# Designing a minibinder for an Avrilella dinanensis protein

The target is an IPExxxVDY family protein from Avrilella dinanensis.

Target sequence: MEGQKAKNIIKLNLADSYSDEKTLLAIQSNLEDYRLAFFINTNLHLQLCKEKKDISLNNKQIESRFGHYLYEDEDNYLTWRLIDNHSTSSEKKAETTSTNDLFSQMEENIELTSFLIPELKRFDYLLVIEETDDFFDTENLITHIENIPQVSAVYLADWENLKQEHIERLYF

Starting minibinder sequence: MSREKLLKRLDNLVYNVEEYLNALEEAVKKGDEDDAEFYSMVIGKDLQQIAKVIKSLKELEEAEQ

Structure prediction before any mutation:
Amino acid sequence: MEGQKAKNIIKLNLADSYSDEKTLLAIQSNLEDYRLAFFINTNLHLQLCKEKKDISLNNKQIESRFGHYLYEDEDNYLTWRLIDNHSTSSEKKAETTSTNDLFSQMEENIELTSFLIPELKRFDYLLVIEETDDFFDTENLITHIENIPQVSAVYLADWENLKQEHIERLYF
Amino acid sequence: MSREKLLKRLDNLVYNVEEYLNALEEAVKKGDEDDAEFYSMVIGKDLQQIAKVIKSLKELEEAEQ
Repeated sequence: MEGQKAKNIIKLNLADSYSDEKTLLAIQSNLEDYRLAFFINTNLHLQLCKEKKDISLNNKQIESRFGHYLYEDEDNYLTWRLIDNHSTSSEKKAETTSTNDLFSQMEENIELTSFLIPELKRFDYLLVIEETDDFFDTENLITHIENIPQVSAVYLADWENLKQEHIERLYF
Repeated sequence: MSREKLLKRLDNLVYNVEEYLNALEEAVKKGDEDDAEFYSMVIGKDLQQIAKVIKSLKELEEAEQ
């Protein structure tokens, strides 16, 4: 108990440090990922490039995948990530297909892995900017993204409203 | 940027260009002019980024000598 509590405290402190240096925007849009990435790149002069490896979210029965774009801006010392918040694919694990037993549990596990950040399930995409400081102009960023056609909402997420487990899914 | 990161980015860019070229071919076959134009623009930007990554790799190699 105490050892696990100490690990949790240490892990929480690291997560707080990361979240203090990161800006999280949630984007509501029916644009396909490559179209949104292109408009973000064009309007903000970024070079987001899709990663071959998706982000995976796993439980015992299901593996869900989420698309992920990356741009490391060395000139400004920022790292930009555009991430699907709704899974783009889900696969049943082989051992679950051989047993009957738990269809309702399987549906619950699929639902639990359908969103990368469930608190933000209304939003289709996440934009994470790493190593932002107090002078990062978040309002200007939001304005540029809101001006993209077919972007209906941009929300500056408050890390305090997210479960630690979910924040950890954004550690790269 | 490290050599490993640059090589990974190059590999991703080349892979994505191949996938977008396939999508462009399908869009042309379907007569979907909007998609065809869009994939063409994405491919063009990715090719420019490939050139930049190659330049960075050459500069890193020179610095290591």

All structures and binding effects described here are computed predictions, not experimental findings.

## Round 1

Does the binder variant Tyr15Asp/Tyr20Phe retain, exceed or fall short of the starting design's predicted binding? It falls far short. In the starting design, both tyrosines sit on the binder's first helix, Tyr15 against target Lys52 and Tyr20 against target Tyr34. The variant cannot be placed reliably on the target. Removing the ring at 15 may be costly, but the two changes cannot be separated here. The starting design remains the current lead.

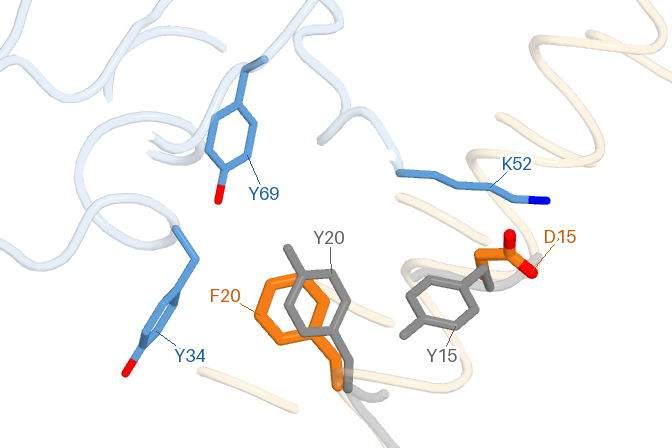
Tyr15Asp/Tyr20Phe near target Tyr34, Lys52 and Tyr69, with old side chains in gray, new ones in orange and target residues in blue. Dashes in these pictures mark polar contacts in a single prediction; the text counts only contacts that most of the models share.

## Round 2

Does Gln49Glu make this a better binder? No, a worse one, the model predicts. Gln49, on the second helix, touches target Gln47 and hydrogen bonds to it. Glutamate keeps the touch but loses the bond. It swaps a hydrogen-bond donor for a negative charge, which may suit this neutral partner less well.

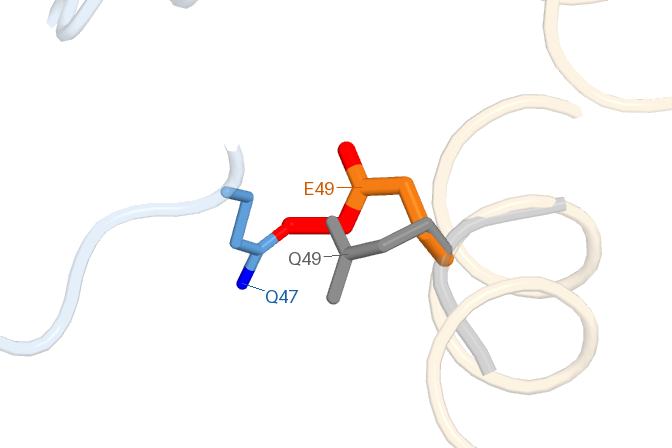
Gln49Glu beside target Gln47.

## Round 3

With Lys8Glu/Tyr20Lys/Gln49Ala, would you expect a stronger or weaker binder? Much weaker, by prediction. Binder Lys8 forms a salt bridge with target Glu51, so glutamate there could turn attraction into repulsion. The other changes remove the ring facing target Tyr34 and the amide facing target Gln47. No dependable complex emerges, and any of these could contribute.

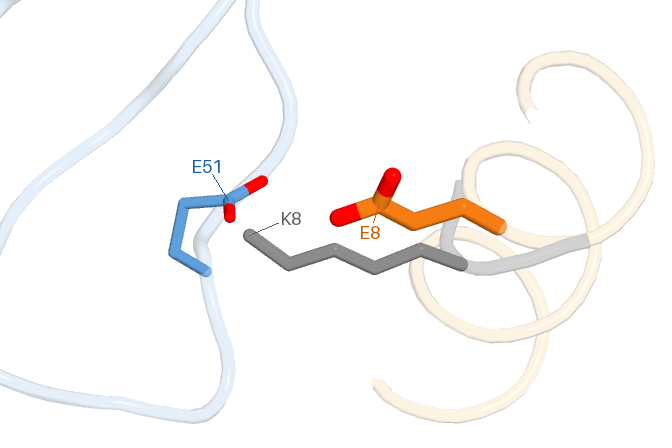
Lys8Glu beside target Glu51.

## Round 4

Does Val42Pro retain, exceed or fall short of the current lead's modelled binding? It falls short by a wide margin. Binder Val42 lies midway along the second helix, against target Phe38, and with proline the model finds no convincing arrangement. Proline lacks the backbone NH that a helix needs, so it probably distorts this part of the binding face.

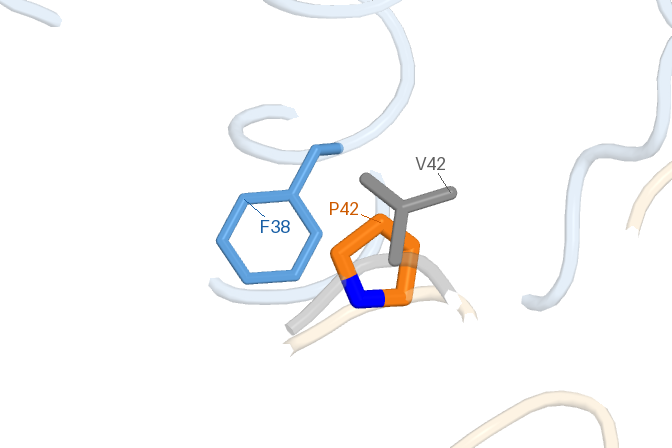
Val42Pro beside target Phe38.

## Round 5

Is Glu33Trp/Lys45Met/Val53Thr a better binder? Yes, it is predicted to be, and it becomes the current lead. On the second helix, Lys45 only grazes target Phe38 and Thr42, whereas methionine settles against target Phe38 and Asn41. A flexible, uncharged chain suits an aromatic surface. Positions 33 and 53 make no lasting target contact before or after, so Met45 is the plausible explanation, though it is not tested alone. The gain comes even as binder Gln49 loses its hydrogen bond to target Gln47.

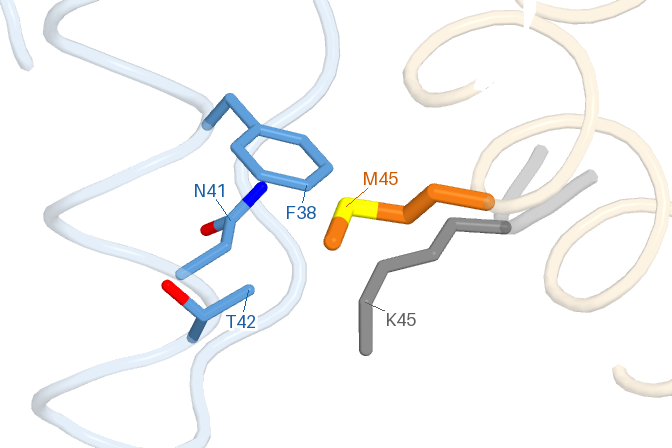
Lys45Met among target Phe38, Asn41 and Thr42.

## Round 6

Would you call Tyr39Leu/Met45Lys stronger or weaker? Weaker, in the model. Leucine still meets target Tyr34 but cannot make the hydrogen bond that binder Tyr39 does. The restored lysine reaches target Phe38 but not Asn41. Elsewhere, binder Asp35 gains a hydrogen bond to target Tyr34, and binder Asn12 loses one to the backbone of target Lys52. The result fits a preference for Met45, though Leu39 may share the blame.

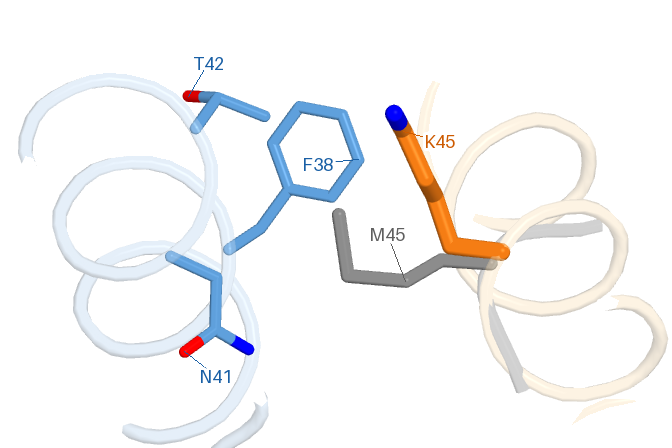
Met45Lys among target Phe38, Asn41 and Thr42.

## Round 7

Does Arg9Phe keep, surpass or fall below the current lead's predicted binding? It falls below. From the first helix, Arg9 hydrogen bonds to the backbone of target Gln47, in a loop. Phenylalanine leans on target Cys49 instead and cannot donate that bond. Binder Lys5 gains a salt bridge to target Glu74, but binder Met1 and Asn12 lose hydrogen bonds. This loop seems to favor a long polar donor over a ring at position 9.

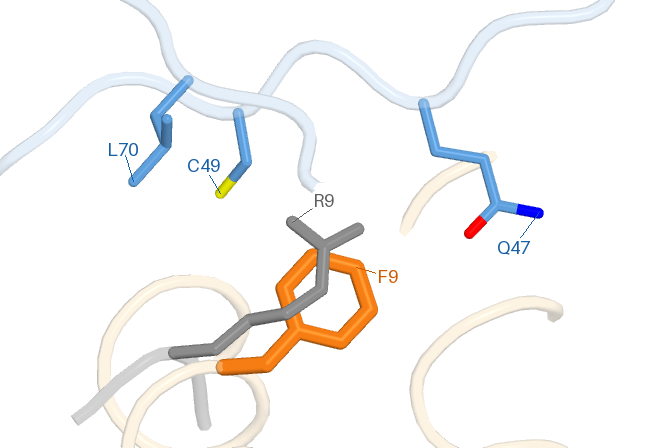
Arg9Phe near target Gln47, Cys49 and Leu70.

## Round 8

Does Phe38Arg/Gln49Trp/Lys52Arg improve the binder? No, its predicted binding is far worse. Binder Phe38 nestles among Tyr34, Arg35, Phe38 and Phe39 of a target helix. Arginine loses both target phenylalanines and brings its positive charge close to target Arg35, a likely cause of the drop. Binder Trp49 reaches target Asn41 as well as Gln47, while position 52 skims target Gln47 either way. Their individual effects are unresolved.

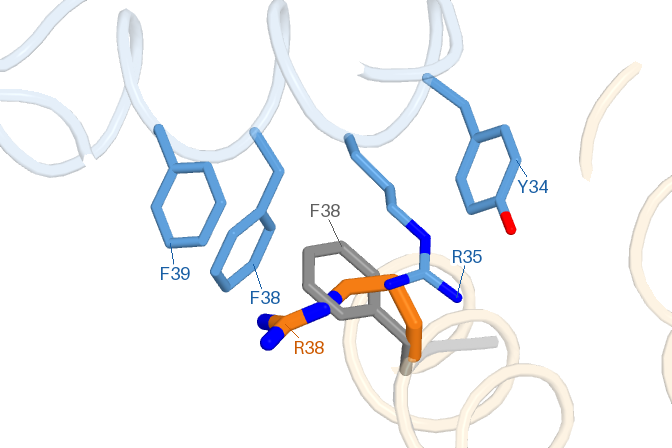
Phe38Arg among target Tyr34, Arg35, Phe38 and Phe39.

## Round 9

If Asp34Thr/Lys52Ala is made, is the result stronger or weaker? The prediction is weaker. In the current lead, binder Asp34 only brushes target Arg35, and binder Lys52 only brushes target Gln47. Neither replacement keeps a steady contact. Such faint interactions do not readily explain the loss.

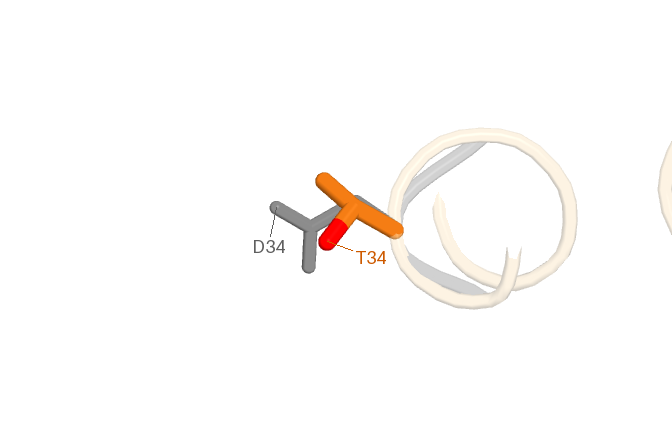
Asp34Thr, with no target residue near enough to be drawn.

## Round 10

Does Leu13Ile/Phe38Tyr retain, exceed or fall short of the current lead's computed binding? It falls far short. Binder Ile13 touches target Cys49, as leucine does. Binder Tyr38 keeps target Arg35 and Phe39 but loses target Tyr34 and Phe38, and binder Tyr39 loses its hydrogen bond to target Tyr34. The aromatic patch may have little room for a hydroxyl, although isoleucine's branching near the backbone could also disturb the first helix.

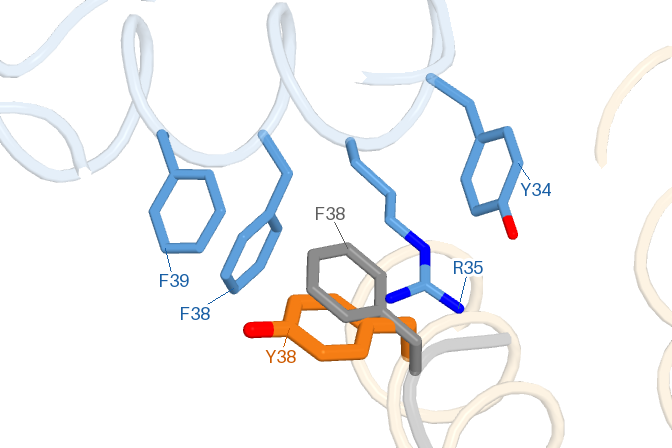
Phe38Tyr among target Tyr34, Arg35, Phe38 and Phe39.

## Round 11

Does Asp46Tyr make a better binder? Yes, according to the model, and it is carried forward as the current lead. Asp46, on the second helix, has no persistent partner on the target. Tyrosine reaches target Cys49, and its broad ring probably covers loop surface that the short acid leaves exposed. This single change wins even though some other contacts disappear, including binder Tyr39's hydrogen bond to target Tyr34.

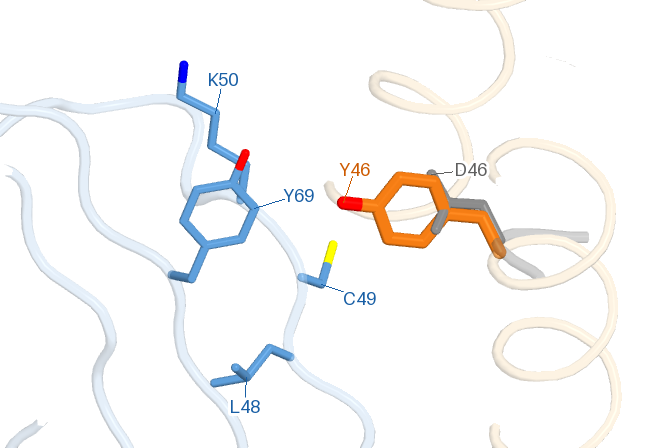
Asp46Tyr near target Leu48, Cys49, Lys50 and Tyr69.

## Round 12

Would Lys5Gly/Glu18Lys/Asp34Glu bind more strongly or more weakly? Neither; predicted binding is comparable, so the current lead stays. Glycine gives up binder Lys5's salt bridge to target Glu72, which binder Met1 now touches. Position 18 stays out of contact. Binder Asp34 pairs with target Arg35 in the current lead, and glutamate does likewise. The Lys5 bridge looks dispensable, at least in this combination.

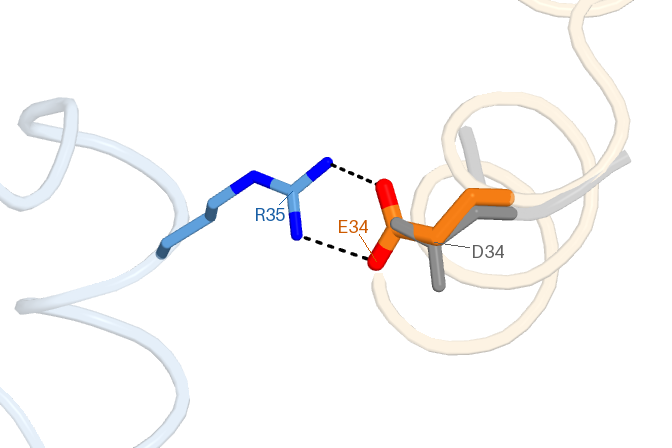
Asp34Glu beside target Arg35.

## Round 13

Does Asp11Glu/Asn16Lys match, beat or trail the current lead's predicted binding? It trails badly. On the first helix, Asp11 forms a salt bridge with target Lys52, and Asn16 hydrogen bonds to the backbone of target Lys50. The variant has no trustworthy placement. Both replacements are longer, and Lys16 would bring positive charge toward those target lysines, so reach and repulsion are both possible causes.

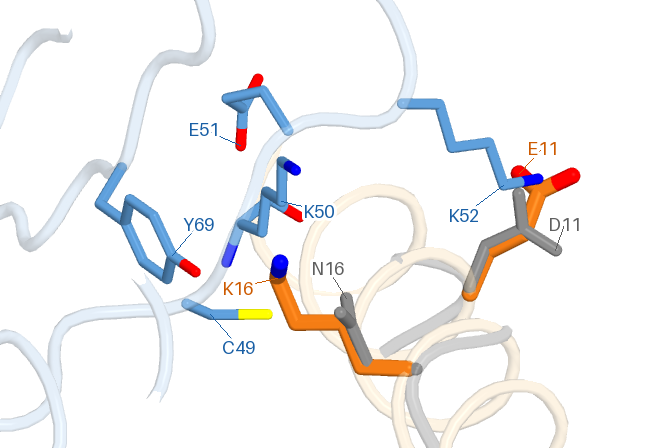
Asp11Glu/Asn16Lys laid onto the earlier design's pose, near target Cys49, Lys50, Glu51, Lys52 and Tyr69.

## Round 14

Is the binder any better with Asp35Ser/Tyr39His? No, it is predicted to be about the same, and the changes are not kept. Serine gives up binder Asp35's salt bridge and hardly reaches target Arg35. Histidine keeps a ring against target Tyr34, and binder Val42 regains contact with target Phe38. This bridge also seems expendable here, and a smaller ring appears to serve at 39.

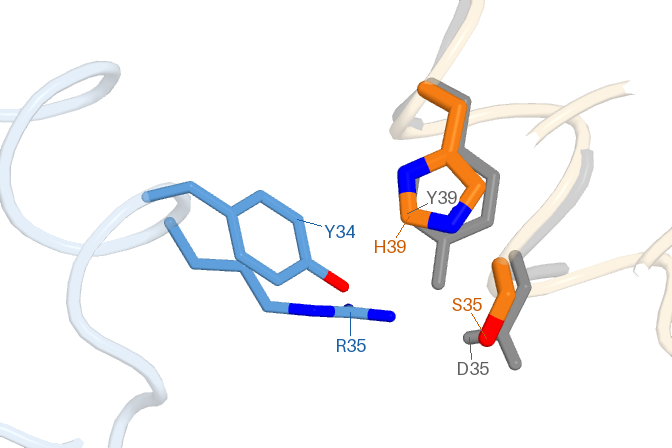
Asp35Ser/Tyr39His near target Tyr34 and Arg35.

## Round 15

Would you judge Asn12Gln/Leu13Phe/Met41Leu stronger or weaker? Far weaker, as modelled. Each new residue keeps its predecessor's partner: Gln12 bonds to target Glu51, Phe13 touches target Cys49, and Leu41 touches target Phe38. Neighboring contacts shift, however. Binder Arg9 loses its bond to the target Gln47 backbone, and binder Met45 leaves target Asn41. Extra bulk at 12 and 13 may displace the first helix, but no single change is isolated.

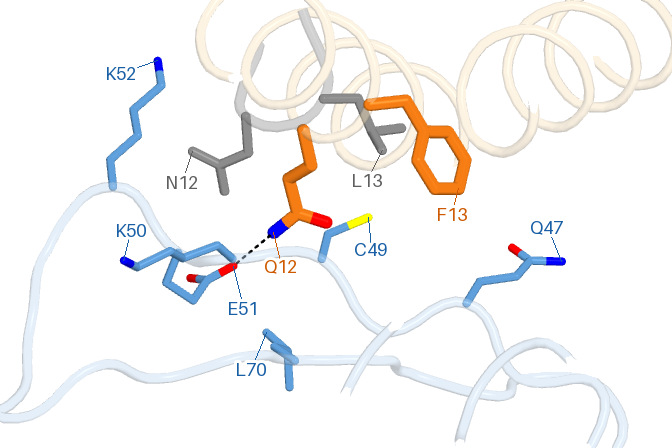
Asn12Gln/Leu13Phe near target Gln47, Cys49, Lys50, Glu51, Lys52 and Leu70.

## Round 16

Does Tyr20Trp/Tyr46Gln/Gln49Leu retain, exceed or fall short of the current lead's expected binding? It falls a long way short. The changes enlarge the ring facing target Tyr34, remove the ring on target Cys49, and take away the amide that, in the current lead, touches target Gln47 and bonds to the backbone of target Leu48. How the variant would sit is uncertain. Given Round 11, losing Tyr46 probably contributes.

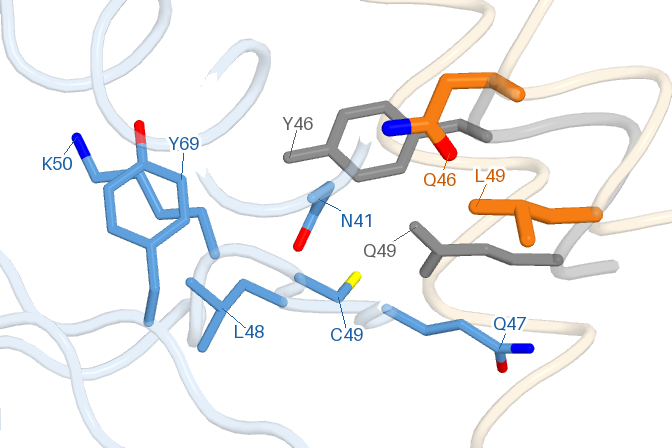
Tyr46Gln/Gln49Leu near target Asn41, Gln47, Leu48, Cys49, Lys50 and Tyr69.

## Round 17

Does Asn12Ser/Tyr20Phe make this a better binder? Yes, the model says it does, and it becomes the current lead. Serine gives up binder Asn12's hydrogen bond to target Glu51 and only lightly meets the target loop from Cys49 to Lys52. Binder Phe20 keeps the contact with target Tyr34. The contacts do not explain the gain, though a smaller residue at 12 might ease crowding. Since Phe20 is acceptable here, suspicion for Round 1 falls more on Tyr15Asp.

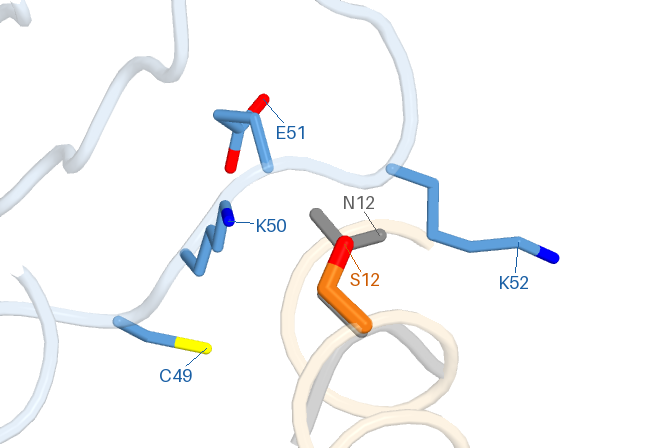
Asn12Ser beside target Cys49, Lys50, Glu51 and Lys52.

## Round 18

With Tyr39Met, is the binder stronger or weaker? Weaker, by prediction. Binder Tyr39 rests against target Tyr34, which methionine scarcely reaches. Histidine was tolerated at 39, while the leucine variant also fared worse, which suggests that a flat ring suits this aromatic neighbor best.

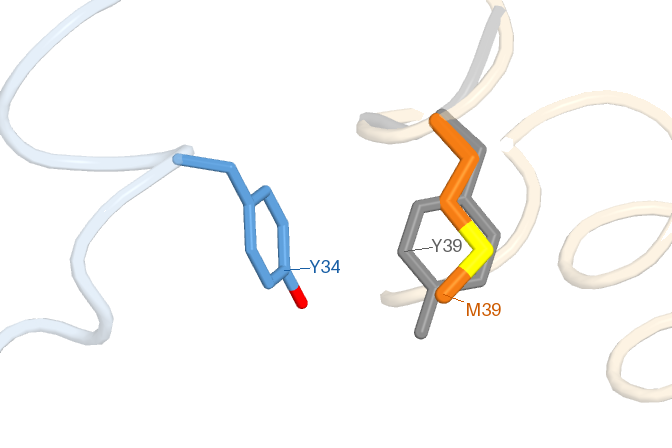
Tyr39Met beside target Tyr34.

## Round 19

Does Arg9Asp/Tyr46Phe hold, exceed or fall short of the current lead's predicted binding? It falls short. Aspartate loses binder Arg9's bond to the target Gln47 backbone and finds no regular partner, while binder Phe46 still lies against target Cys49. Together with Round 7, this points toward the loss of arginine, although a role for the Tyr46 hydroxyl cannot be excluded.

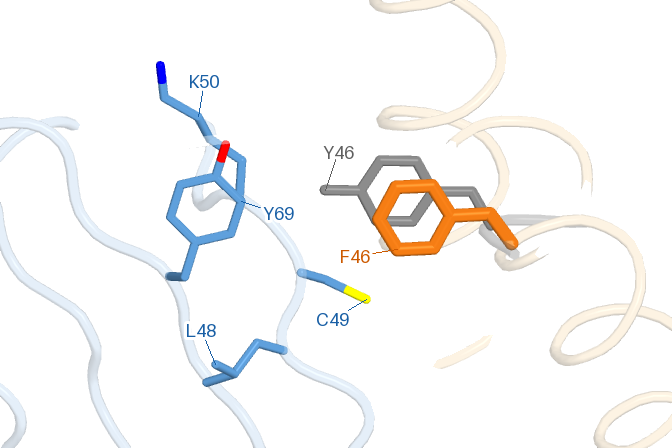
Tyr46Phe near target Leu48, Cys49, Lys50 and Tyr69.

## What the predictions favor

The best design is the Round 17 lead, which carries Asn12Ser/Tyr20Phe/Glu33Trp/Lys45Met/Asp46Tyr/Val53Thr. It is predicted to bind far better than the starting design, with a confidently modelled interface.

Final sequence: MSREKLLKRLDSLVYNVEEFLNALEEAVKKGDWDDAEFYSMVIGMYLQQIAKTIKSLKELEEAEQ

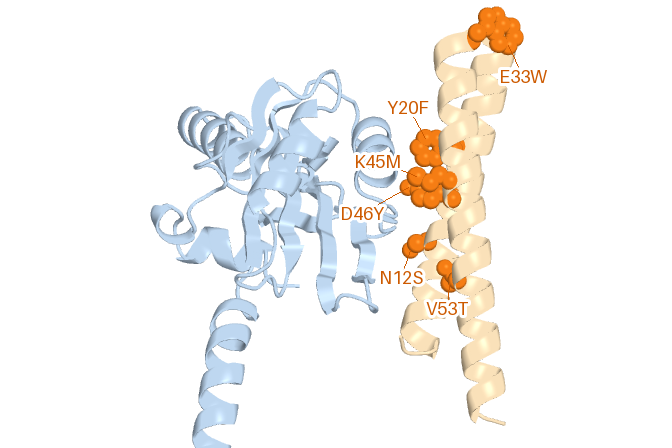
The final complex, with the target in pale blue, the binder in pale orange and side chains that differ from the start as orange spheres.

Against the target's aromatic helix, the predictions favor rings and nonpolar chains: binder Phe38 among target Tyr34, Arg35, Phe38 and Phe39, binder Phe20 and Tyr39 beside target Tyr34, and binder Met41 and Met45 over target Phe38.

Along the target loop from Gln47 to Lys52, they favor tyrosine at binder position 46, the only gain traced to a single change, with binder Leu13 sharing its contact with target Cys49. Binder Arg9 and Asn16 supply hydrogen bonds to the loop's backbone, Gln49 offers a neutral amide, Asp11 and Tyr15 meet target Lys52, and a small residue serves at 12. Several of these preferences rest on combined changes and remain tentative. The salt bridges from binder positions 5 and 35 appear less important.

The predictions argue against proline within the second helix, an acid at binder position 49, and replacing Arg9 or the ring at 39 with side chains that cannot do the same job. With less certainty, they also discourage charge or a hydroxyl at binder position 38, extra bulk at 12 and 13, and like charges facing each other across the interface.